The target is a probable nicotinate-nucleotide adenylyltransferase from Bacillota, an enzyme of NAD biosynthesis. The site covered by the starting design was a patch of helix, strand and loop where hydrophobic side chains lie among polar ones.

Target sequence: MKREKIGIMGGTFDPIHNGHLILAEYARTTFGLDKILFIPTGKPPHKDKDSISSNSHRYNMTLFAINSNPYYLISSIEIQRESIAYTIDTIKYLKSKFNYTDFYFILGSDSLYQIHKWKDYKELLGLCNFIVAKRQDLDNDNLKVKIKELSELYGSPLSILESPLIDISSTEIRNRVKKGLSIKYLVPESVEQYIEKNKLYKE

Starting minibinder, 74 residues: MTADELDKAIEATEKDLYELVDDYVLERNKYLVAKGNGDDDDKFDLPAFTKKFISDFLKTQAKLERLEAERAKV

Computed backbone of the complex, before any changes:
């Protein structure tokens, strides 16, 4: 019986950009994933509501960015959650919803070093596979040591993804829009048009 | 409507939008993967399904925009 492999790309996506899409596609093809599930986050742990576009805007931009790729899905599970959306709760929900599926959570190496701050991270590390994107050409030995430690302590299958180092950030995009500077080629055209039509990031 | 009533209507409309999109993307993916494997569903009409989705999406988005504009006045 064939098990389906689904990558998980979480993020605020404010906006989603070509850096996210490139990473997702490298993860998909490198690890032979059948699908990538994009999950825009809901409320952040901090309560600065004015620093983040509405859930519907971030969701729509993500939809429009991925719509041309038939391997890419979106889920509203985190933005529909009335409380703070924790990754462990999302993974448990997905595992209860999808049979015969292996999940591969995609995160940056910087996030891996901070994973001890995540709710129930010890349990989370045992629930799914992890694909760790190398963020910088740093000492691979430190990352390998961290991966070995987590794998041995918590039984987590973690793999390193070698992908292009693409220095695109949502913060830079938001700042460029505020200054009236072009964001062409930093985001898909559909996302660029959405930002313009809805007058996002002009404050 | 009161601010509370508008907030609840906005949340309900957002939920409708999310479910509409989540379902569309999932069903489209299922069909396209099956078609690529030569195992397509002869009775599934993707163009019609997409046309229905676009109509429902635009209607739901327009409702959300009206509610948000009304909320900004309260």
């Amino acid at each position: 019986m064939k098990r389906e492999k689904i990558g998980i790309m979480g993020g605020t996506f404010d906006p989603i950009h070509n850096g996210h899409l490139i990473l997702a596609e490298y993860a998909r093809t490198t690890f032979g994933l059948d699908k990538i599930l994009f999950i825009p986050t809901g409320k952040p742990p901090h309560k600065d509501k004015d620093s983040i576009s509405s859930n519907s805007h971030r969701y729509n931009m993500t939809l429009f960015a991925i719509n041309s790729n038939p391997y890419y899905l979106i889920s509203s599970i985190e933005i529909q959650r009335e409380s703070i959306a924790y990754t462990i709760d999302t993974i448990k929900y997905l595992k209860s919803k999808f049979n015969y599926t292996d999940f591969y959570f995609i995160l940056g190496s910087d996030s891996l070093y901070q994973i001890h701050k995540w709710k129930d991270y010890k349990e989370l590390l045992g629930l799914c596979n992890f694909i760790v994107a190398k963020r910088q050409d740093l000492d691979n030995d430190n990352l390998k040591v961290k991966i070995k430690e987590l794998s041995e302590l918590y039984g987590s299958p973690l793999s390193i993804l070698e992908s292009p180092l693409i220095d695109i950030s949502s913060t830079e995009i938001r700042n460029r829009v505020k200054k009236g500077l072009s964001i062409k080629y930093l985001v898909p055209e559909s996302v660029e048009q959405y930002i313009e039509k809805n007058k996002l990031y002009k404050e | 409507m009161t601010a509370d009533e508008l907030d609840k209507a906005i949340e309900a409309t957002e939920k409708d939008l999310y479910e509409l999109v989540d379902d569309y993307v999932l069903e489209r993916n299922k069909y396209l993967v099956a078609k690529g494997n030569g195992d397509d569903d002869d009775k599934f009409d993707l163009p019609a399904f997409t046309k229905k989705f676009i109509s429902d999406f635009l209607k739901t988005q327009a409702k959300l925009e009206r509610l948000e504009a009304e909320r900004a006045k309260v």

The binder's first helix made most of the contacts, with Y18 and D22 gathered around the target's Y59 and S76. Its second helix added F57 and Q61. All structures and outcomes here were computed with a structure prediction model, not measured, and real binding may differ.

## V21F

The swap V21F, in the first helix, gave a poorer predicted binder. Valine had rested against the target's Y59 and L63, and with phenylalanine the binder could not be placed reliably. The ring may have been too bulky for that space.

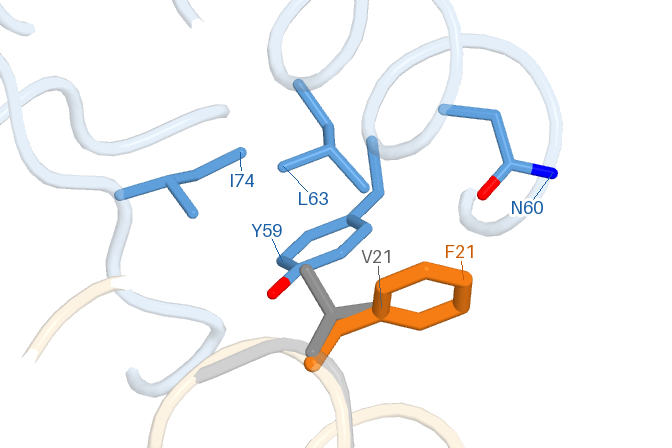
V21F beside target Y59, N60, L63 and I74, with the old side chain gray, the new one orange and target residues blue. Each close-up shows one of several predicted models, with close polar atoms joined by dashes; the text counts only contacts that most of the models share.

## N29R

Predicted affinity fell with N29R, farther along the same helix. Asparagine had hydrogen-bonded to target K35 and the backbone of P70 while lying against L73. No dependable pose emerged for the variant, perhaps because a long, positive side chain is a poor neighbour for a lysine.

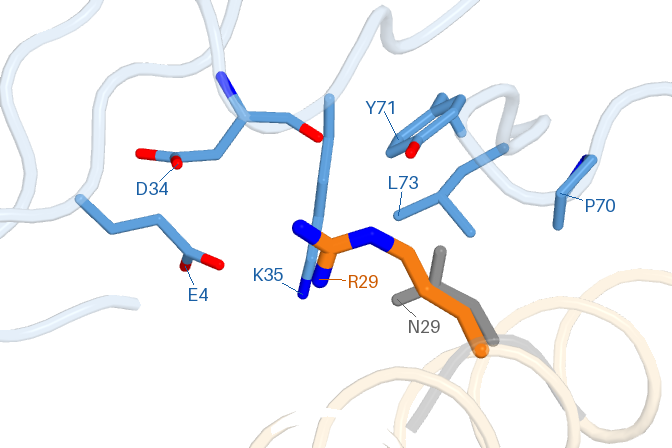
N29R laid onto the earlier design's pose, near target K35, P70 and L73.

## V25R

V25R was predicted to destabilize the complex. The binder's valine had made a hydrophobic contact with L73 on a target strand. Arginine would bring both length and charge to that spot, a plausible cost, although the variant's docking was too uncertain to inspect.

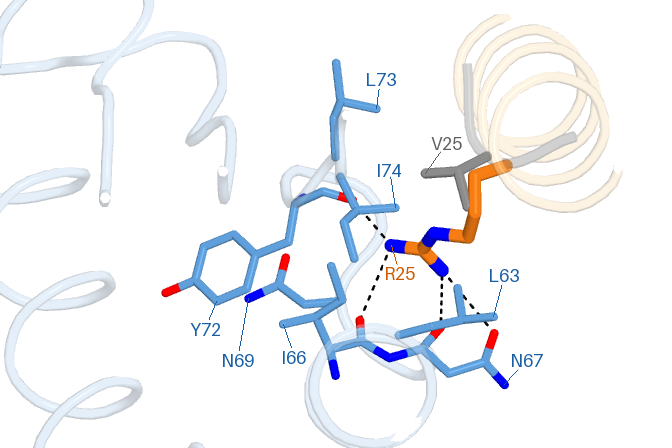
V25R with target L63, N67, L73 and I74.

## E14R

Reversing a charge early in the first helix, E14R, was expected to hurt. Glutamate had leaned on target S56, and the arginine variant found no convincing position. That modest contact does not explain the loss.

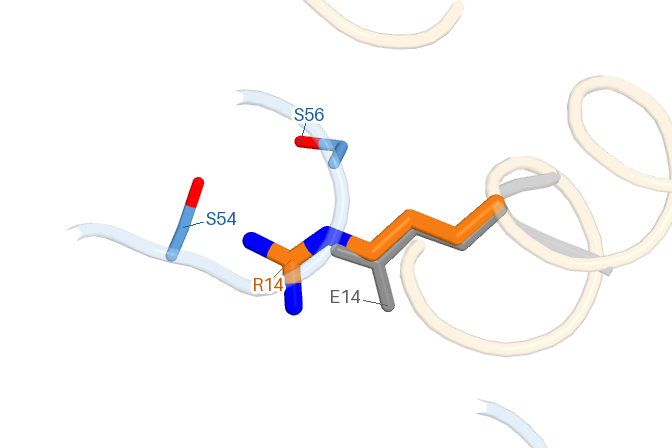
E14R superimposed on the earlier design's pose, beside target S54 and S56.

## D22T/Q61L

With D22T/Q61L, one swap in each helix, predicted binding was reduced. Aspartate had hydrogen-bonded to target Y59 and to both the side chain and backbone of S76, and glutamine to target N60. The new arrangement was unresolved. Threonine has less reach than aspartate, and leucine's side chain cannot hydrogen-bond, so either swap could have been responsible.

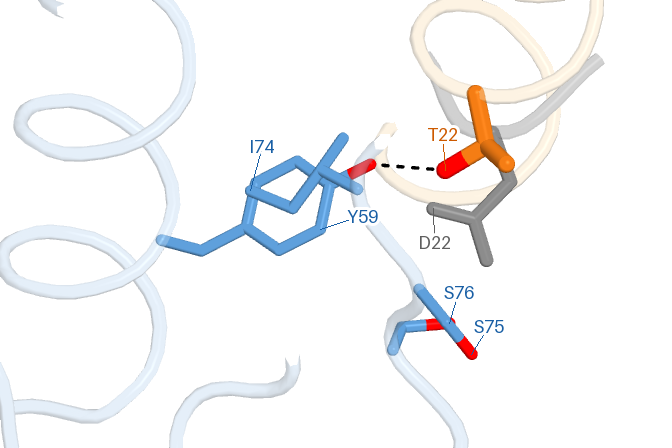
D22T among target Y59, I74, S75 and S76.

## R28H/F57M

The pair R28H/F57M made a poorer predicted binder. Arginine had formed hydrogen bonds with the side chain and backbone of target N67, while phenylalanine lay against target F64. The variant had no trustworthy placement, and the effect of a shorter polar side chain could not be separated from that of a lost aromatic contact.

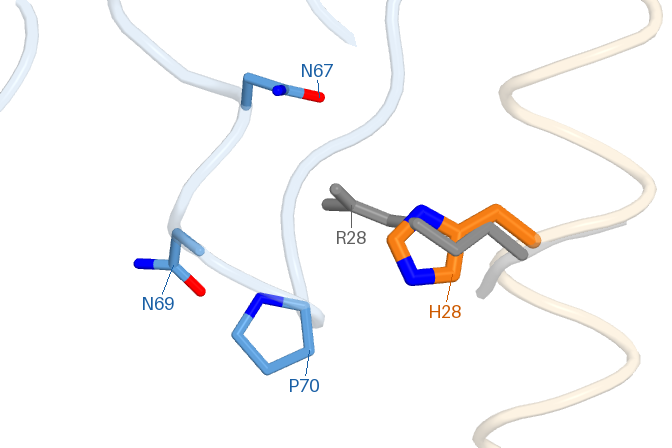
R28H next to target N67, N69 and P70.

## V25N/Q61L

Combining V25N/Q61L lowered predicted affinity. It put an amide where valine had met target L73, and a hydrocarbon where glutamine had bonded to target N60. Both looked chemically mismatched, but with the binding mode left in doubt, neither could be singled out.

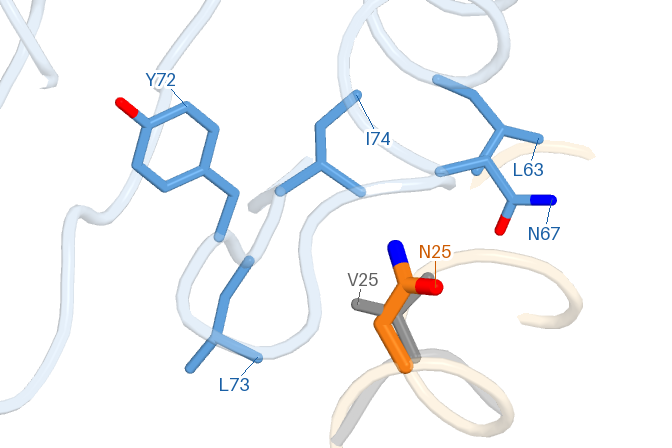
V25N overlaid on the earlier design's pose, with target L63, N67, L73 and I74.

## V25A

V25A was expected to hurt binding. Alanine kept the position nonpolar but removed the branches that could reach target L73, and the binder no longer docked with any certainty. Taken with the arginine variant, this suggested a need for a hydrophobic side chain of moderate size.

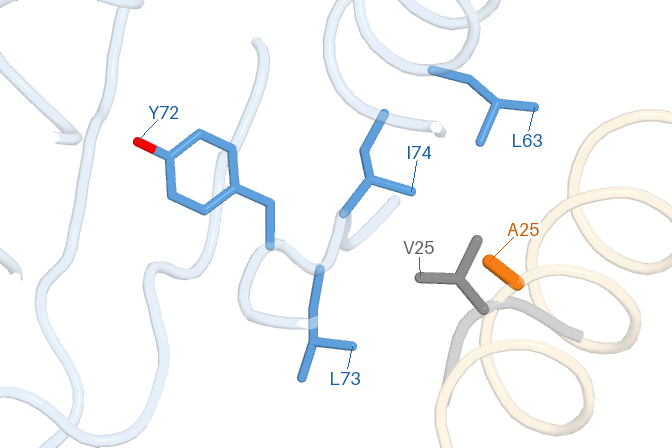
V25A facing target L63, Y72, L73 and I74.

## L17F

Predicted binding was essentially unchanged by L17F. Leucine in the first helix had only grazed target N60, whereas phenylalanine settled against Y59. Elsewhere, backbone-mediated hydrogen bonds from binder Y18 and D22 to target Y59, and from binder R28 to target N67, disappeared. Gain and losses may have cancelled, and the starting design remained the parent sequence.

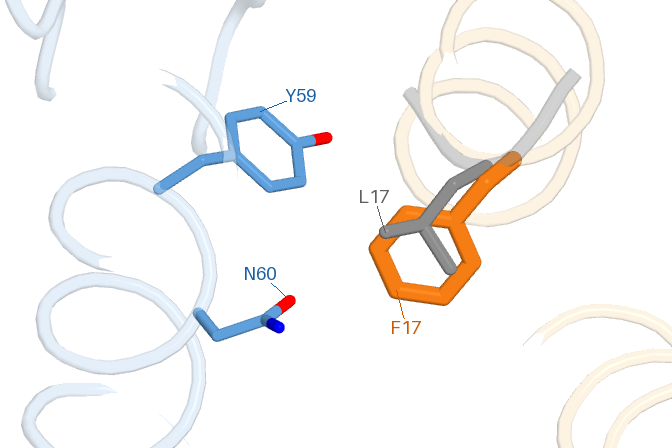
L17F alongside target Y59 and N60.

## R28Q

Predicted affinity rose sharply with R28Q, and this variant became the parent sequence. Arginine's hydrogen bonds to target N67 were gone, and glutamine merely brushed K35 and L73.

The whole binder had shifted. Its Y18 gave up contact with target S56 and a backbone hydrogen bond to Y59, while its V25 gained target F98 and its L26 gained target K97 and F98. The benefit probably came from this new seating, which put aliphatic side chains against an aromatic ring, more than from any contact of the glutamine itself.

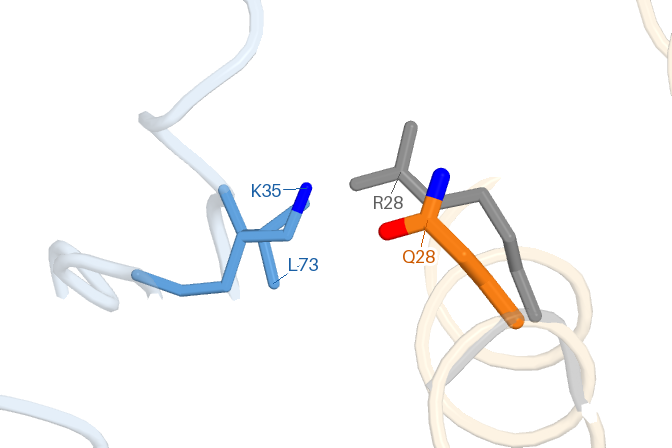
R28Q near target K35 and L73, with the old binder laid onto the new pose.

## K15R/V21A

K15R/V21A was predicted to destabilize the complex severely. In the parent sequence, lysine had only skimmed target Q80, and valine now made slight contact with target Y59 and I74. The variant could not be positioned with confidence. Such light contacts do not account for so large a drop, and neither swap was tested alone.

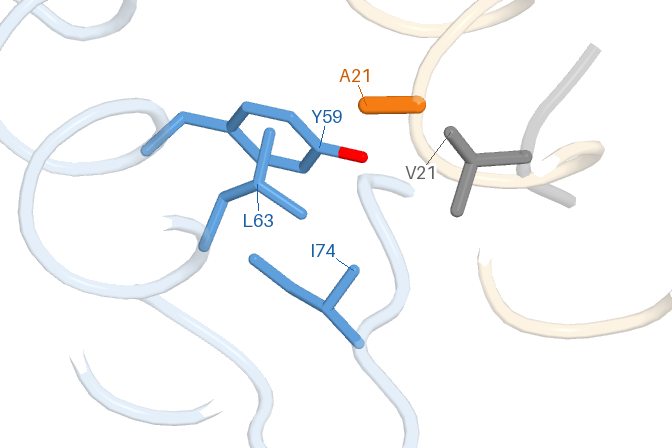
V21A with target Y59, L63 and I74.

## V25W

The V25W variant was a far poorer predicted binder. Tryptophan kept valine's target partners, L73 and F98, added L37 and I74, and hydrogen-bonded to the I74 backbone. However, binder L26 lost target K97, and binder N29 lost target F98 and a hydrogen bond to T101, while binder E14 and Y18 returned to target S56. The large ring seemed to lever the helix out of its new seating, so a richer local contact came at the expense of its neighbours.

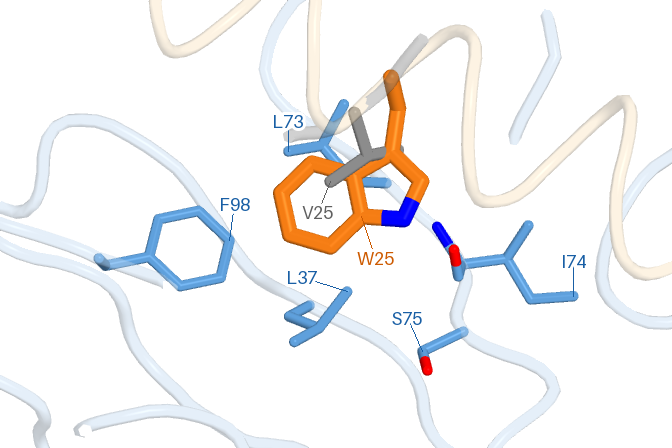
W25 of the V25W variant amid target L37, L73, I74 and F98.

## E19N/L32E

Predicted binding was improved by E19N/L32E, and both first-helix swaps were carried forward. Glutamate at 19 had had no steady partner, whereas asparagine hydrogen-bonded to target Q80, a natural pairing of amides. At 32, leucine had lightly touched target E4 and K35, and glutamate only just reached E4. Binder N29 also gained a hydrogen bond to the backbone of target N99, while binder F57 left target L63. The bond to Q80 was an appealing explanation, but the two swaps were never separated.

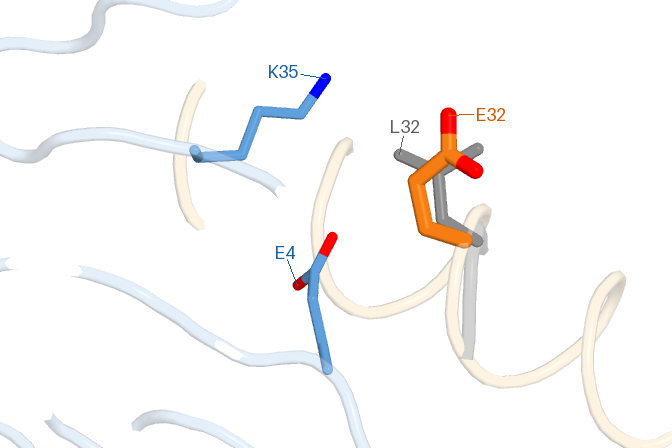
L32E beside target E4 and K35.

## V21G

With V21G, predicted affinity fell. Glycine, like valine, made only glancing contact with target Y59 and I74. Binder E14 even gained target S56, and binder E32 gained contact with target E4 and a salt bridge to K35, so the contacts did not explain the result. Glycine's tendency to loosen a helix may have contributed.

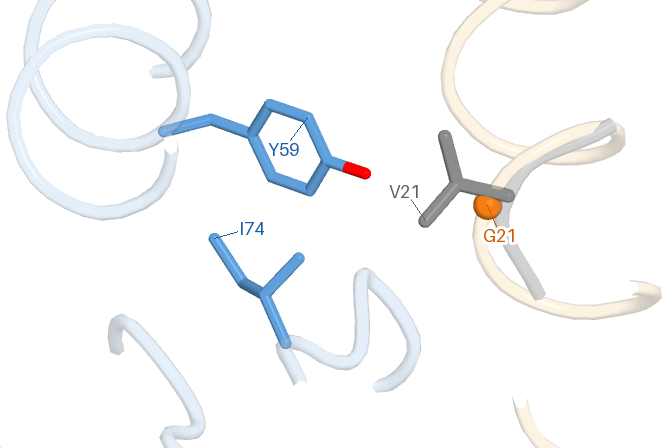
V21G opposite target Y59 and I74.

## Q28R

Restoring arginine with Q28R was predicted to stabilize the complex, and the swap was kept. Glutamine had scarcely reached target L73, and arginine sat loosely by K35, P70 and L73 without recovering its bonds to N67.

The clearer changes lay elsewhere. Binder E32 formed a salt bridge with target K35, binder V33 met target E4, and binder F57 regained target L63. These apparently outweighed binder V25 losing target F98 and binder N29 losing its hydrogen bonds to target N99 and T101. The preferred residue at 28 thus seemed to depend on the surrounding sequence and pose.

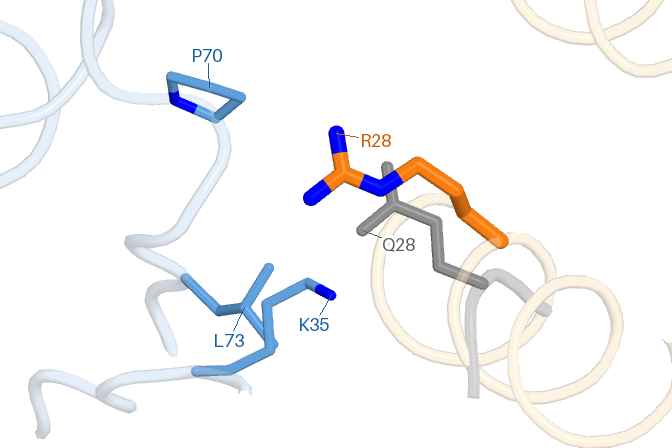
Q28R near target K35, P70 and L73.

## What the predictions favor

The Q28R variant was the best design overall, a far better predicted binder than the start, with a confidently modelled interface. Because position 28 had reverted, its only net swaps were E19N/L32E.

Final sequence: MTADELDKAIEATEKDLYNLVDDYVLERNKYEVAKGNGDDDDKFDLPAFTKKFISDFLKTQAKLERLEAERAKV

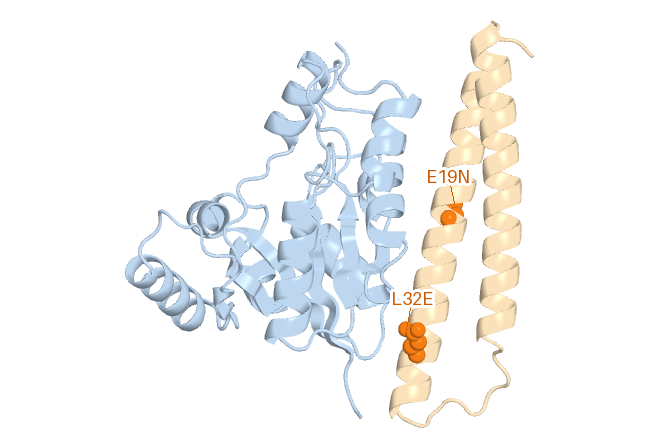
The whole final complex, with the target pale blue, the binder pale orange and the side chains that differ from the start as orange spheres.

The predictions favor a long helix with a hydrophobic middle. That means an aromatic binder Y18 against target Y59, S76, I79 and Q80, a compact V25 on target L73, and an aliphatic L26 on target K97 and F98. From the second helix, F57 adds a contact with target L63.

Around this core, they favor polar binder side chains with matching partners: E14 with target S56, N19 with target Q80, D22 with target S76, N29 with target E4, and an acidic E32 with target K35. Binder V33 and N37 extend the interface to the target's Y100 and N-terminal residues. Binder positions 18, 26, 33 and 37 were never varied, so their roles rest on modelled contacts alone.

The predictions disfavor arginine at binder positions 14 and 29, and they favor keeping valine at 21 and 25, where every variant with a larger, smaller or more polar replacement fared worse. Added contacts at one position did not guarantee better predicted binding, so each swap is best judged by how the whole helix sits afterward.